# Replacements in a nanobody against a Variovorax response regulator

The site on this target, a response regulator transcription factor from Variovorax, poses a mixed chemical problem. Aliphatic and aromatic side chains on its helices lie close to charged and polar groups, so a binder has to cover a greasy surface while accommodating neighbors that prefer water or a hydrogen-bond partner. The binder is a nanobody (VHH), and the target sequence may represent a single domain.

Target sequence: MNSEEAKLASLRQKEWHVIRAVVEASIAPNKTLASRLFVTEHTFRNHLTSIYQKLGVTKRLELYIYAIWYQLDVVPE

Starting nanobody: QVQLQESGGGLVQAGGSLRLSCAVSGISASILNTYWYRQAPGKQRELVAIITSPGFLIYADSAKGRFTISRDNTKNTVYLQMDNLKPEDTAVYYCNARRNGRQYWGQGTQVTVSS

Backbone model:
Amino acid sequence: MNSEEAKLASLRQKEWHVIRAVVEASIAPNKTLASRLFVTEHTFRNHLTSIYQKLGVTKRLELYIYAIWYQLDVVPE
Amino acid sequence: QVQLQESGGGLVQAGGSLRLSCAVSGISASILNTYWYRQAPGKQRELVAIITSPGFLIYADSAKGRFTISRDNTKNTVYLQMDNLKPEDTAVYYCNARRNGRQYWGQGTQVTVSS
């Protein structure tokens, strides 16, 4: 299993929802994205922190670029 | 119904230029993340360039400095400007668009670069 596969396998279902929301509305504020997912902004930021650690990225724009490049917004067949 | 149609391919000499078009119908191109891929015979399809819905541009190493992706929202069309073409750029070029976990593919346009 390569490094990217291991990172993606570590993501929880709720973290996938966050990633897809970021891809859909990359420039929307965290508060807006949290509202769309029916969570508090605090909870949303905690999910982001966990995702950053698992994927080796440091900020939301970097997560967005990572997700676009690796096609994390598309449901696996 | 969403459809993507590539055009602008053809035969060109090395060093020449082509502009590929991906005409989008059934949805606004401005809300899509749009990708250009290429596939040479017997090779895996490879990513060339991306324009995201908000307008970020991402290029594969093979495309940097020679190819430019852009979008014209009034024509609902995404472009790939290819300059300084080389024989190794010969491939079928496909546009792919993604939104909300869905994706759409065009039929492809052939680019052939002769030496």

All structures and effects on binding described here come from computer prediction, not from measurement. Numbering runs sequentially along each chain, without an antibody numbering scheme. Every replacement is in the binder, and each step is made on, and compared with, the best design so far.

## Step 1: Y35->N/I58->R/R98->S

Y35->N/I58->R/R98->S ranks about level with the start and is not kept. In the starting binder, Y35 (CDR1) rests on target I68 and hydrogen-bonds to its backbone, I58 (CDR2) covers target I65, I68 and W69, and R98 (CDR3) hydrogen-bonds to target Q71. The variant cannot be placed reliably, so the tie says little about whether these contacts are dispensable.

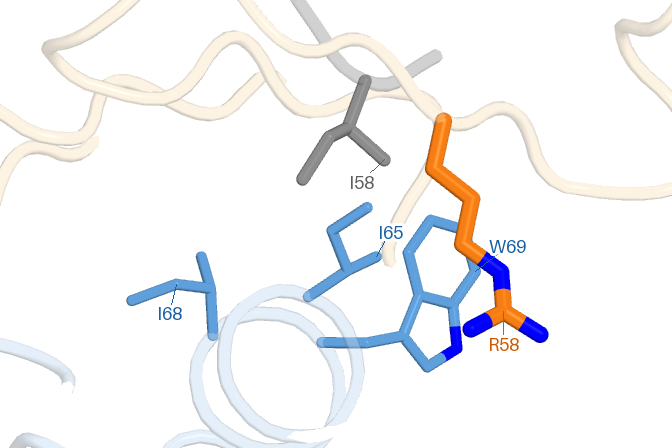
I58->R beside target I65, I68 and W69, with the old side chain gray, the new one orange and target residues blue. Throughout, dashed lines are the polar contacts of just the one model drawn; the discussion ignores those that don't recur across predictions.

## Step 2: Y35->F

Y35->F is predicted to be harmless but brings no gain, so tyrosine stays. Phenylalanine still lies against target I68, though without a hydroxyl it loses the hydrogen bond to that residue's backbone. This suggests that the ring matters more than the bond.

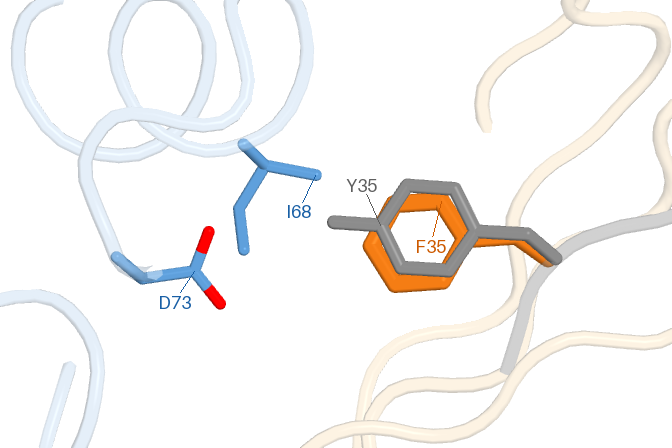
Y35->F with target I68 and D73.

## Step 3: F56->V

F56->V in CDR2 leaves the prediction essentially unchanged and is set aside. Phenylalanine reaches target L61 and Y64, whereas the smaller valine meets only Y64. The L61 contact appears to contribute little here.

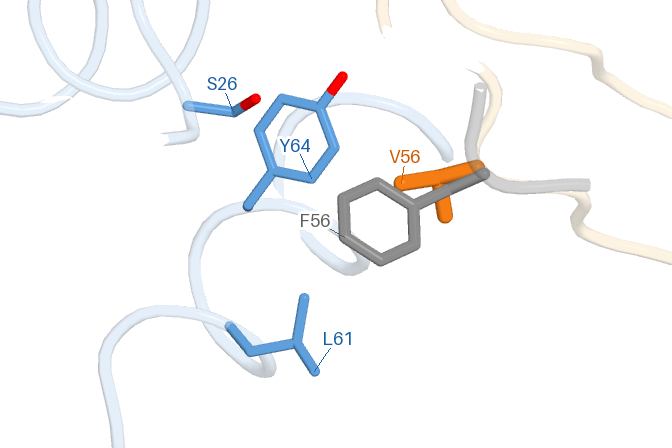
F56->V with target S26, L61 and Y64.

## Step 4: G101->H

G101->H in CDR3 is neutral in the prediction and is not adopted. Glycine only grazes target D73, while histidine leans on target V75. There is room for a side chain, but this added contact earns nothing.

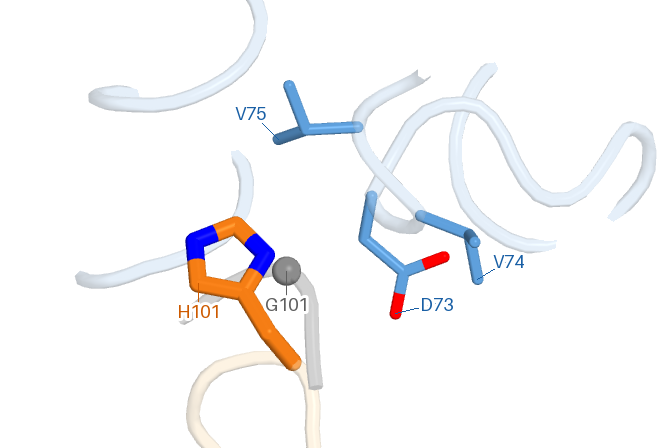
G101->H with target D73, V74 and V75.

## Step 5: N100->R

N100->R in CDR3 ranks about the same, and asparagine remains. Its backbone hydrogen-bonds to target E24. Arginine could in principle pair with that carboxylate, but the modelled pose is too uncertain to show whether it does.

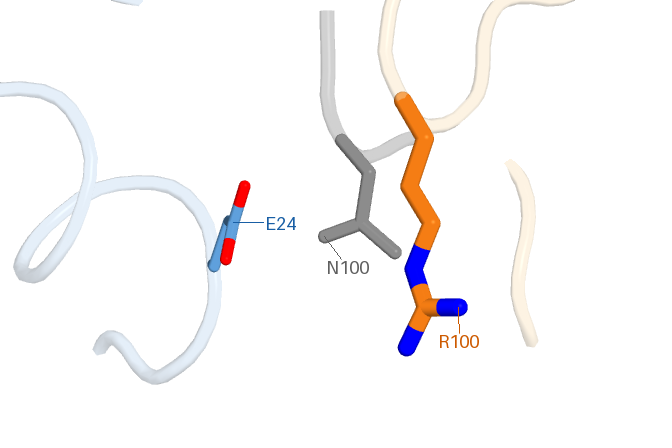
N100->R with target E24.

## Step 6: Q103->Y

Q103->Y makes no appreciable predicted difference and is dropped. This CDR3 glutamine has no consistent target contact, and tyrosine only brushes target D73 and V74. The position probably lies too far out for a ring to bury much surface.

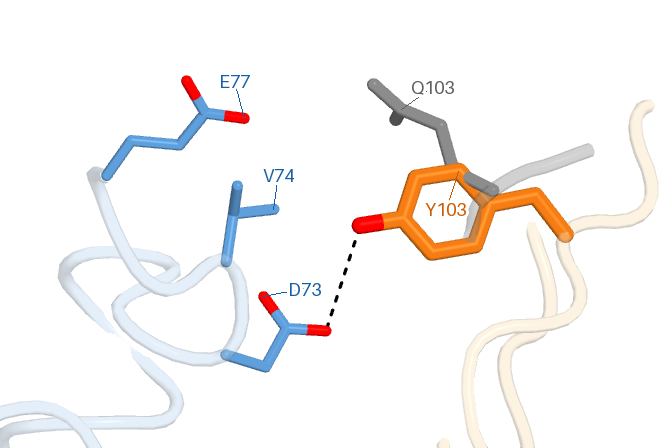
Q103->Y with target D73, V74 and E77.

## Step 7: N33->Y/T52->A/G101->V

N33->Y/T52->A/G101->V comes out behind in the prediction and is discarded. Beforehand, binder N33 (CDR1) touches target I68, and T52 (CDR2) sits against target Y64 and I68. Enlarging one and trimming the other might spoil the fit around I68, but the variant has no dependable pose, and no single replacement can be blamed.

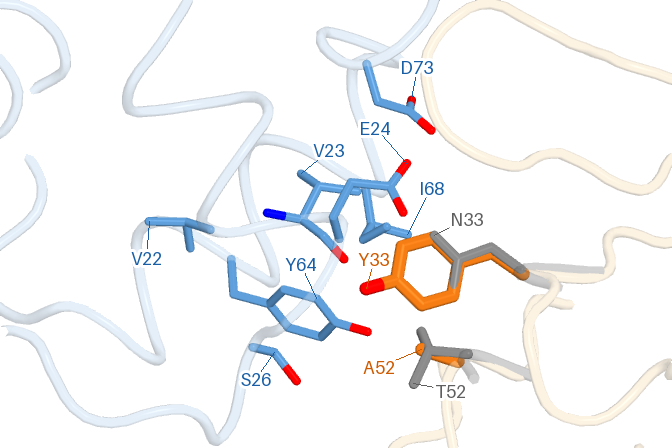
N33->Y and T52->A, laid onto the earlier design's pose, with target V22, V23, E24, S26, Y64, I68 and D73.

## Step 8: N33->I

N33->I is expected neither to help nor to hurt, so it is left out. Isoleucine contacts target I68 just as asparagine does. Elsewhere, binder Y35 gains contact with target Q71 and binder F56 loses target L61. A greasier residue at 33 offers no evident advantage.

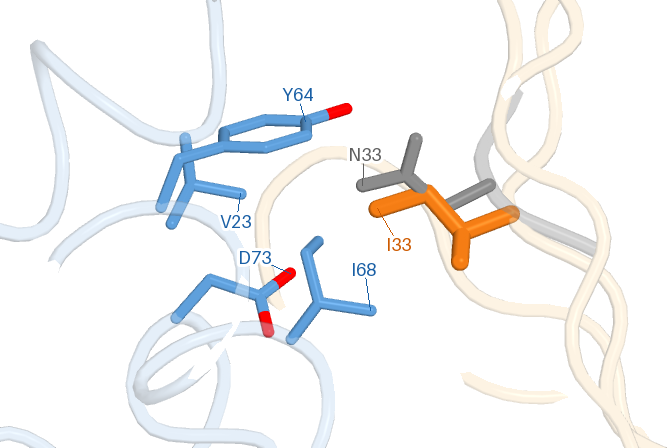
N33->I with target V23, Y64, I68 and D73.

## Step 9: F56->N/R99->K/N100->L

F56->N/R99->K/N100->L is a predicted loss and goes no further. It alters binder F56, which covers target L61 and Y64, along with both CDR3 partners of target E24: R99 forms a salt bridge and N100 a backbone hydrogen bond. With the new pose unresolved, the cost cannot be traced to either region.

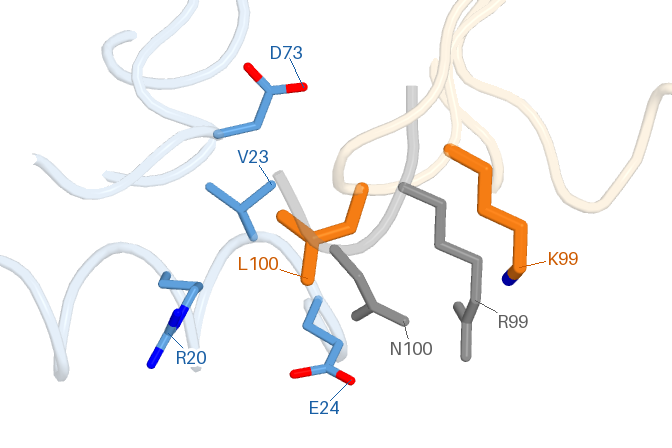
N100->L and R99->K with target R20, V23, E24 and D73.

## Step 10: T52->P/P54->L/N100->D

T52->P/P54->L/N100->D ties with the best design so far, which remains the start. Proline at 52 retains the contacts with target Y64 and I68. Leucine at 54 (CDR2) settles on target Y64, which proline only skims. Aspartate at 100 puts a negative charge near target E24 in place of a hydrogen bond, and binder I58 loses target I65. Gains and losses may be cancelling.

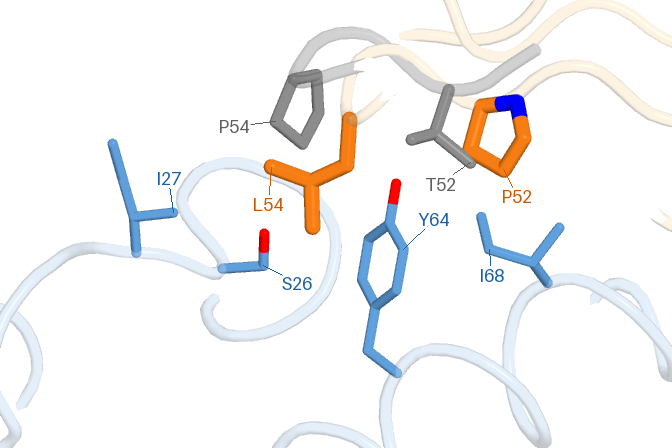
T52->P and P54->L with target S26, I27, Y64 and I68.

## Step 11: G101->D

G101->D has no notable predicted effect and is not retained. Glycine's faint contact with target D73 disappears, and aspartate finds no steady partner. It probably stays in water, where its charge costs little.

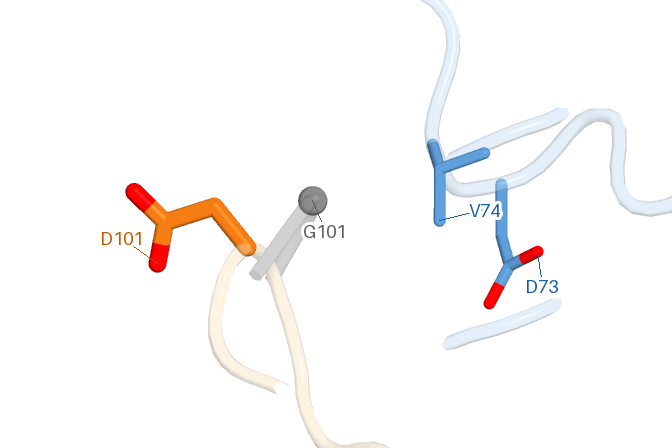
G101->D with target D73 and V74.

## Step 12: I58->L

I58->L ranks better and becomes the best design so far. Leucine covers the same target residues as isoleucine, I65, I68 and W69, while binder Y35 shifts its side-chain contact from target I68 to Q71. The contacts alone do not explain the gain. Leucine branches farther from the backbone, which may suit the shape of this hydrophobic patch.

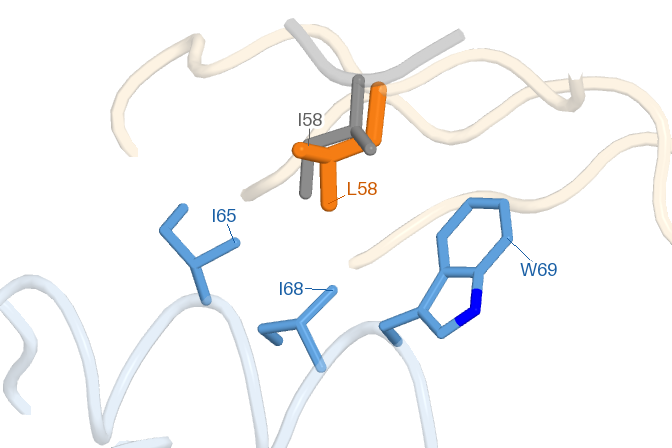
I58->L with target I65, I68 and W69.

## Step 13: Y35->N/Y59->F/N100->M

Y35->N/Y59->F/N100->M is predicted to be harmful, so the I58->L design stands. Asparagine at 35 hardly reaches target I68, losing tyrosine's backbone hydrogen bond and its contact with target Q71. Position 59 (CDR2) skims target W69 with either ring, and methionine at 100 lies against target E24 without the former hydrogen bond.

Binder A60 gains contact with W69, but target Y64 loses a hydrogen bond from binder T52 and contact with binder F56. The missing ring at 35 is a plausible cause, although it is not isolated here and the same replacement is part of the tie in step 1.

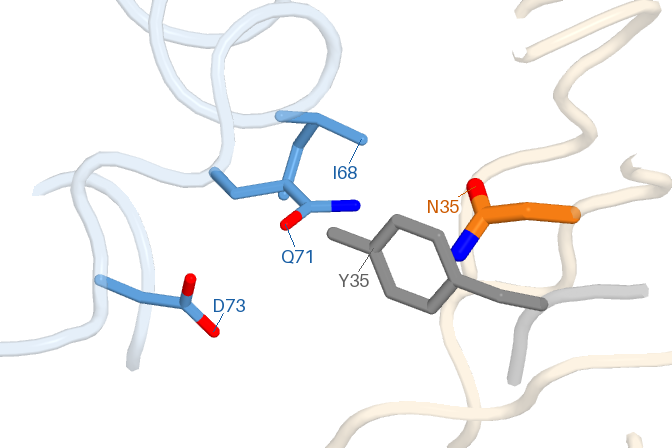
Y35->N with target I68, Q71 and D73.

## Step 14: P54->L

P54->L comes out ahead in the prediction and is carried forward with I58->L. Proline only grazes target S26 and Y64. Leucine nestles against both, reaches target I27, and hydrogen-bonds to Y64 through its backbone, which has an amide hydrogen that proline lacks.

Binder S53 also gains hydrogen bonds to Y64 and binder N33 gains contact with target I68, while binder F56 leaves Y64 and binder N100 loses its bond to target E24. Better coverage around Y64 is the likely benefit. In step 10, the companion replacements or the isoleucine at 58 may mask it.

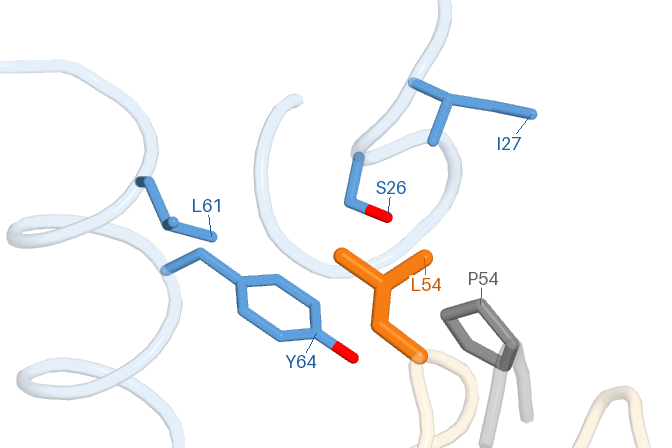
P54->L with target S26, I27, L61 and Y64.

## Step 15: F56->Y

F56->Y holds even in the prediction, and phenylalanine stays. Both rings lie against target L61 and I65 in this design. The added hydroxyl finds no partner, consistent with a position that tolerates some variation.

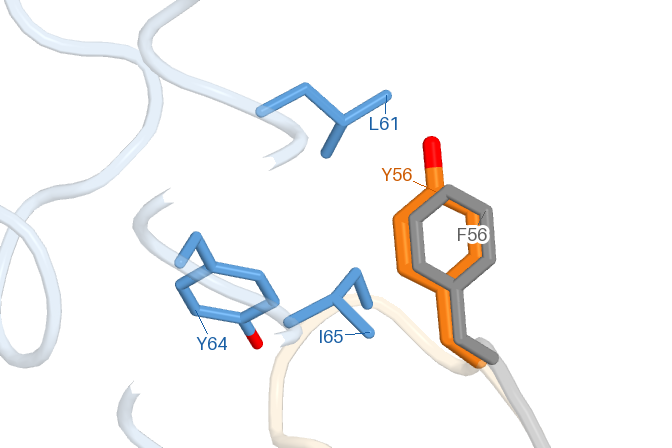
F56->Y with target L61, Y64 and I65.

## Step 16: L54->D

L54->D is expected to hurt, and leucine is retained. Aspartate hydrogen-bonds to target S26 and Y64 but gives up leucine's nonpolar contact with them and with target I27. Binder S53 loses its bonds to Y64 and binder N33 loses target I68, while binder F56 returns to Y64 and binder N100 to target E24. The new bonds apparently do not repay the lost packing and the cost of taking a carboxylate out of water.

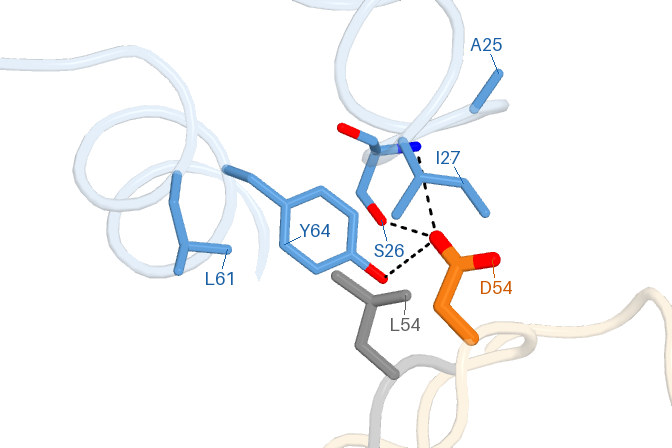
L54->D with target A25, S26, I27, L61 and Y64.

## Step 17: L58->V

L58->V ranks far worse and is rejected. Valine still touches target I65 and W69, as leucine does. Binder Y35 moves from target Q71 to I68, and binder S53 loses its hydrogen bonds to target Y64. The shorter side chain may fill the patch poorly and unsettle CDR2, though the contact changes look modest for so large a loss.

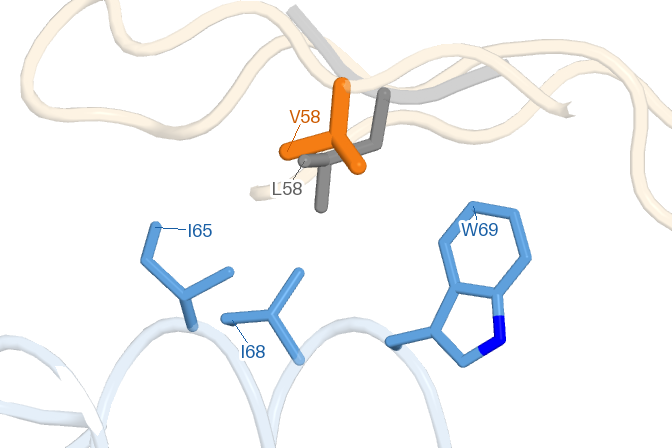
L58->V with target I65, I68 and W69.

## Step 18: R98->N/N100->D/G101->R

R98->N/N100->D/G101->R is a predicted gain and joins the best design so far. Asparagine at 98 keeps arginine's contact with target V74 and adds a hydrogen bond to target Q71, as does binder N96. Positions 100 and 101 previously only brush target E24. Now D100 sits near E24 and R101 lies against target R20, both like-charge pairings that would normally repel.

Binder Y35 gains contact with target I68 and binder F56 with target Y64, while binder S53 and L54 lose their hydrogen bonds to Y64. The bonding around Q71 may outweigh the drawbacks, but no one replacement can take the credit.

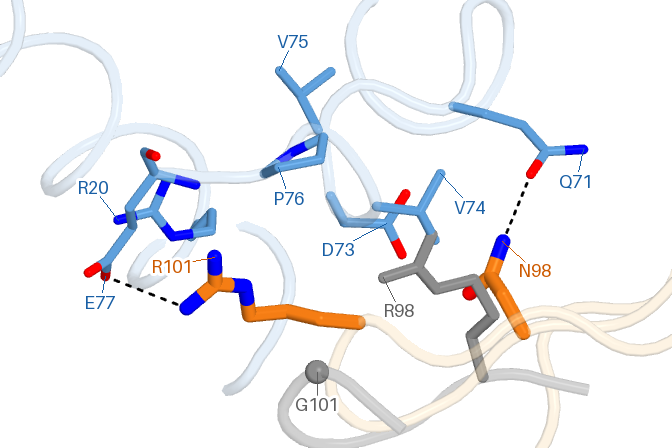
G101->R and R98->N with target R20, Q71, D73, V74, V75, P76 and E77.

## Step 19: Y35->D

Y35->D comes out far behind in the prediction and is not kept. Tyrosine spans target I68 and Q71 and hydrogen-bonds to the I68 backbone. The variant has no trustworthy pose, but exchanging a ring for a short, charged side chain plausibly leaves a gap and puts a carboxylate beside nonpolar surface.

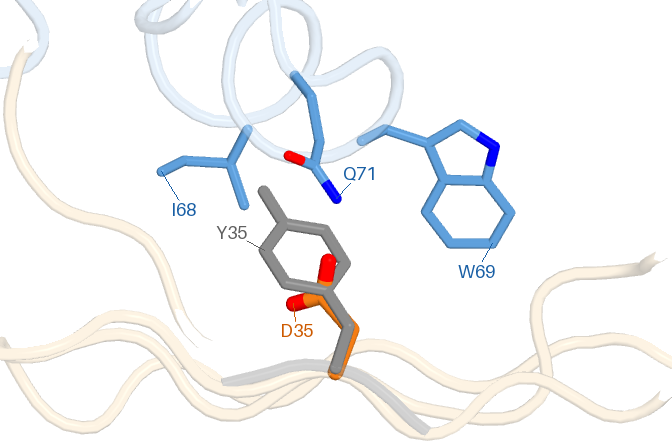
Y35->D, laid onto the earlier design's pose, with target I68, W69 and Q71.

## The resulting design

The overall best carries P54->L/I58->L/R98->N/N100->D/G101->R. It ranks far better than the start, and its predicted interface is moderately confident.

Final nanobody: QVQLQESGGGLVQAGGSLRLSCAVSGISASILNTYWYRQAPGKQRELVAIITSLGFLLYADSAKGRFTISRDNTKNTVYLQMDNLKPEDTAVYYCNANRDRRQYWGQGTQVTVSS

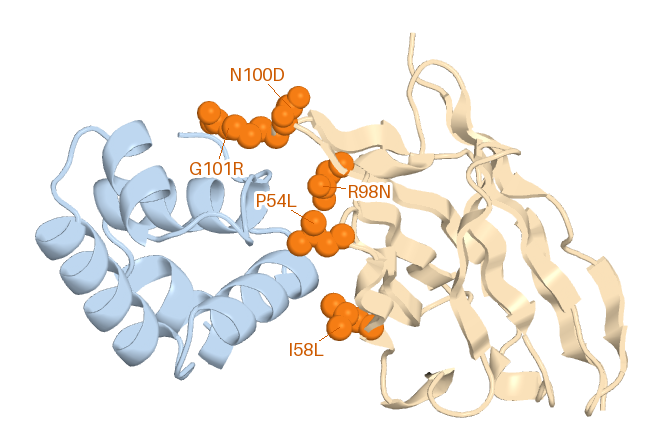
The whole final complex, with the target pale blue, the binder pale orange and side chains that differ from the start as orange spheres.

## What this target wants from a binder

The predictions favor close nonpolar coverage of target Y64, I65, I68 and W69. Leucine is preferred at binder position 58, over I65 and W69, and at 54, against Y64. Binder N33, L47, I50, T52 and F56 complete this surface. Position 35 appears to suit an aromatic ring against target I68, with the hydroxyl optional in the starting design. Position 56 is more forgiving, accepting valine or tyrosine where each is tried.

At the polar edge, the favored design offers target Q71 hydrogen bonds from binder Y37 in the framework and N96 and N98 in CDR3. The starting salt bridge from binder R99 to target E24 is absent from the final interface. The like-charge pairings of binder D100 and R101 arrive within a combined gain and are not shown to help by themselves.

The predictions argue against aspartate at binder positions 35 and 54 and against shortening 58 to valine. Extra bulk at 101 or 103, tried alone, brings no expected benefit.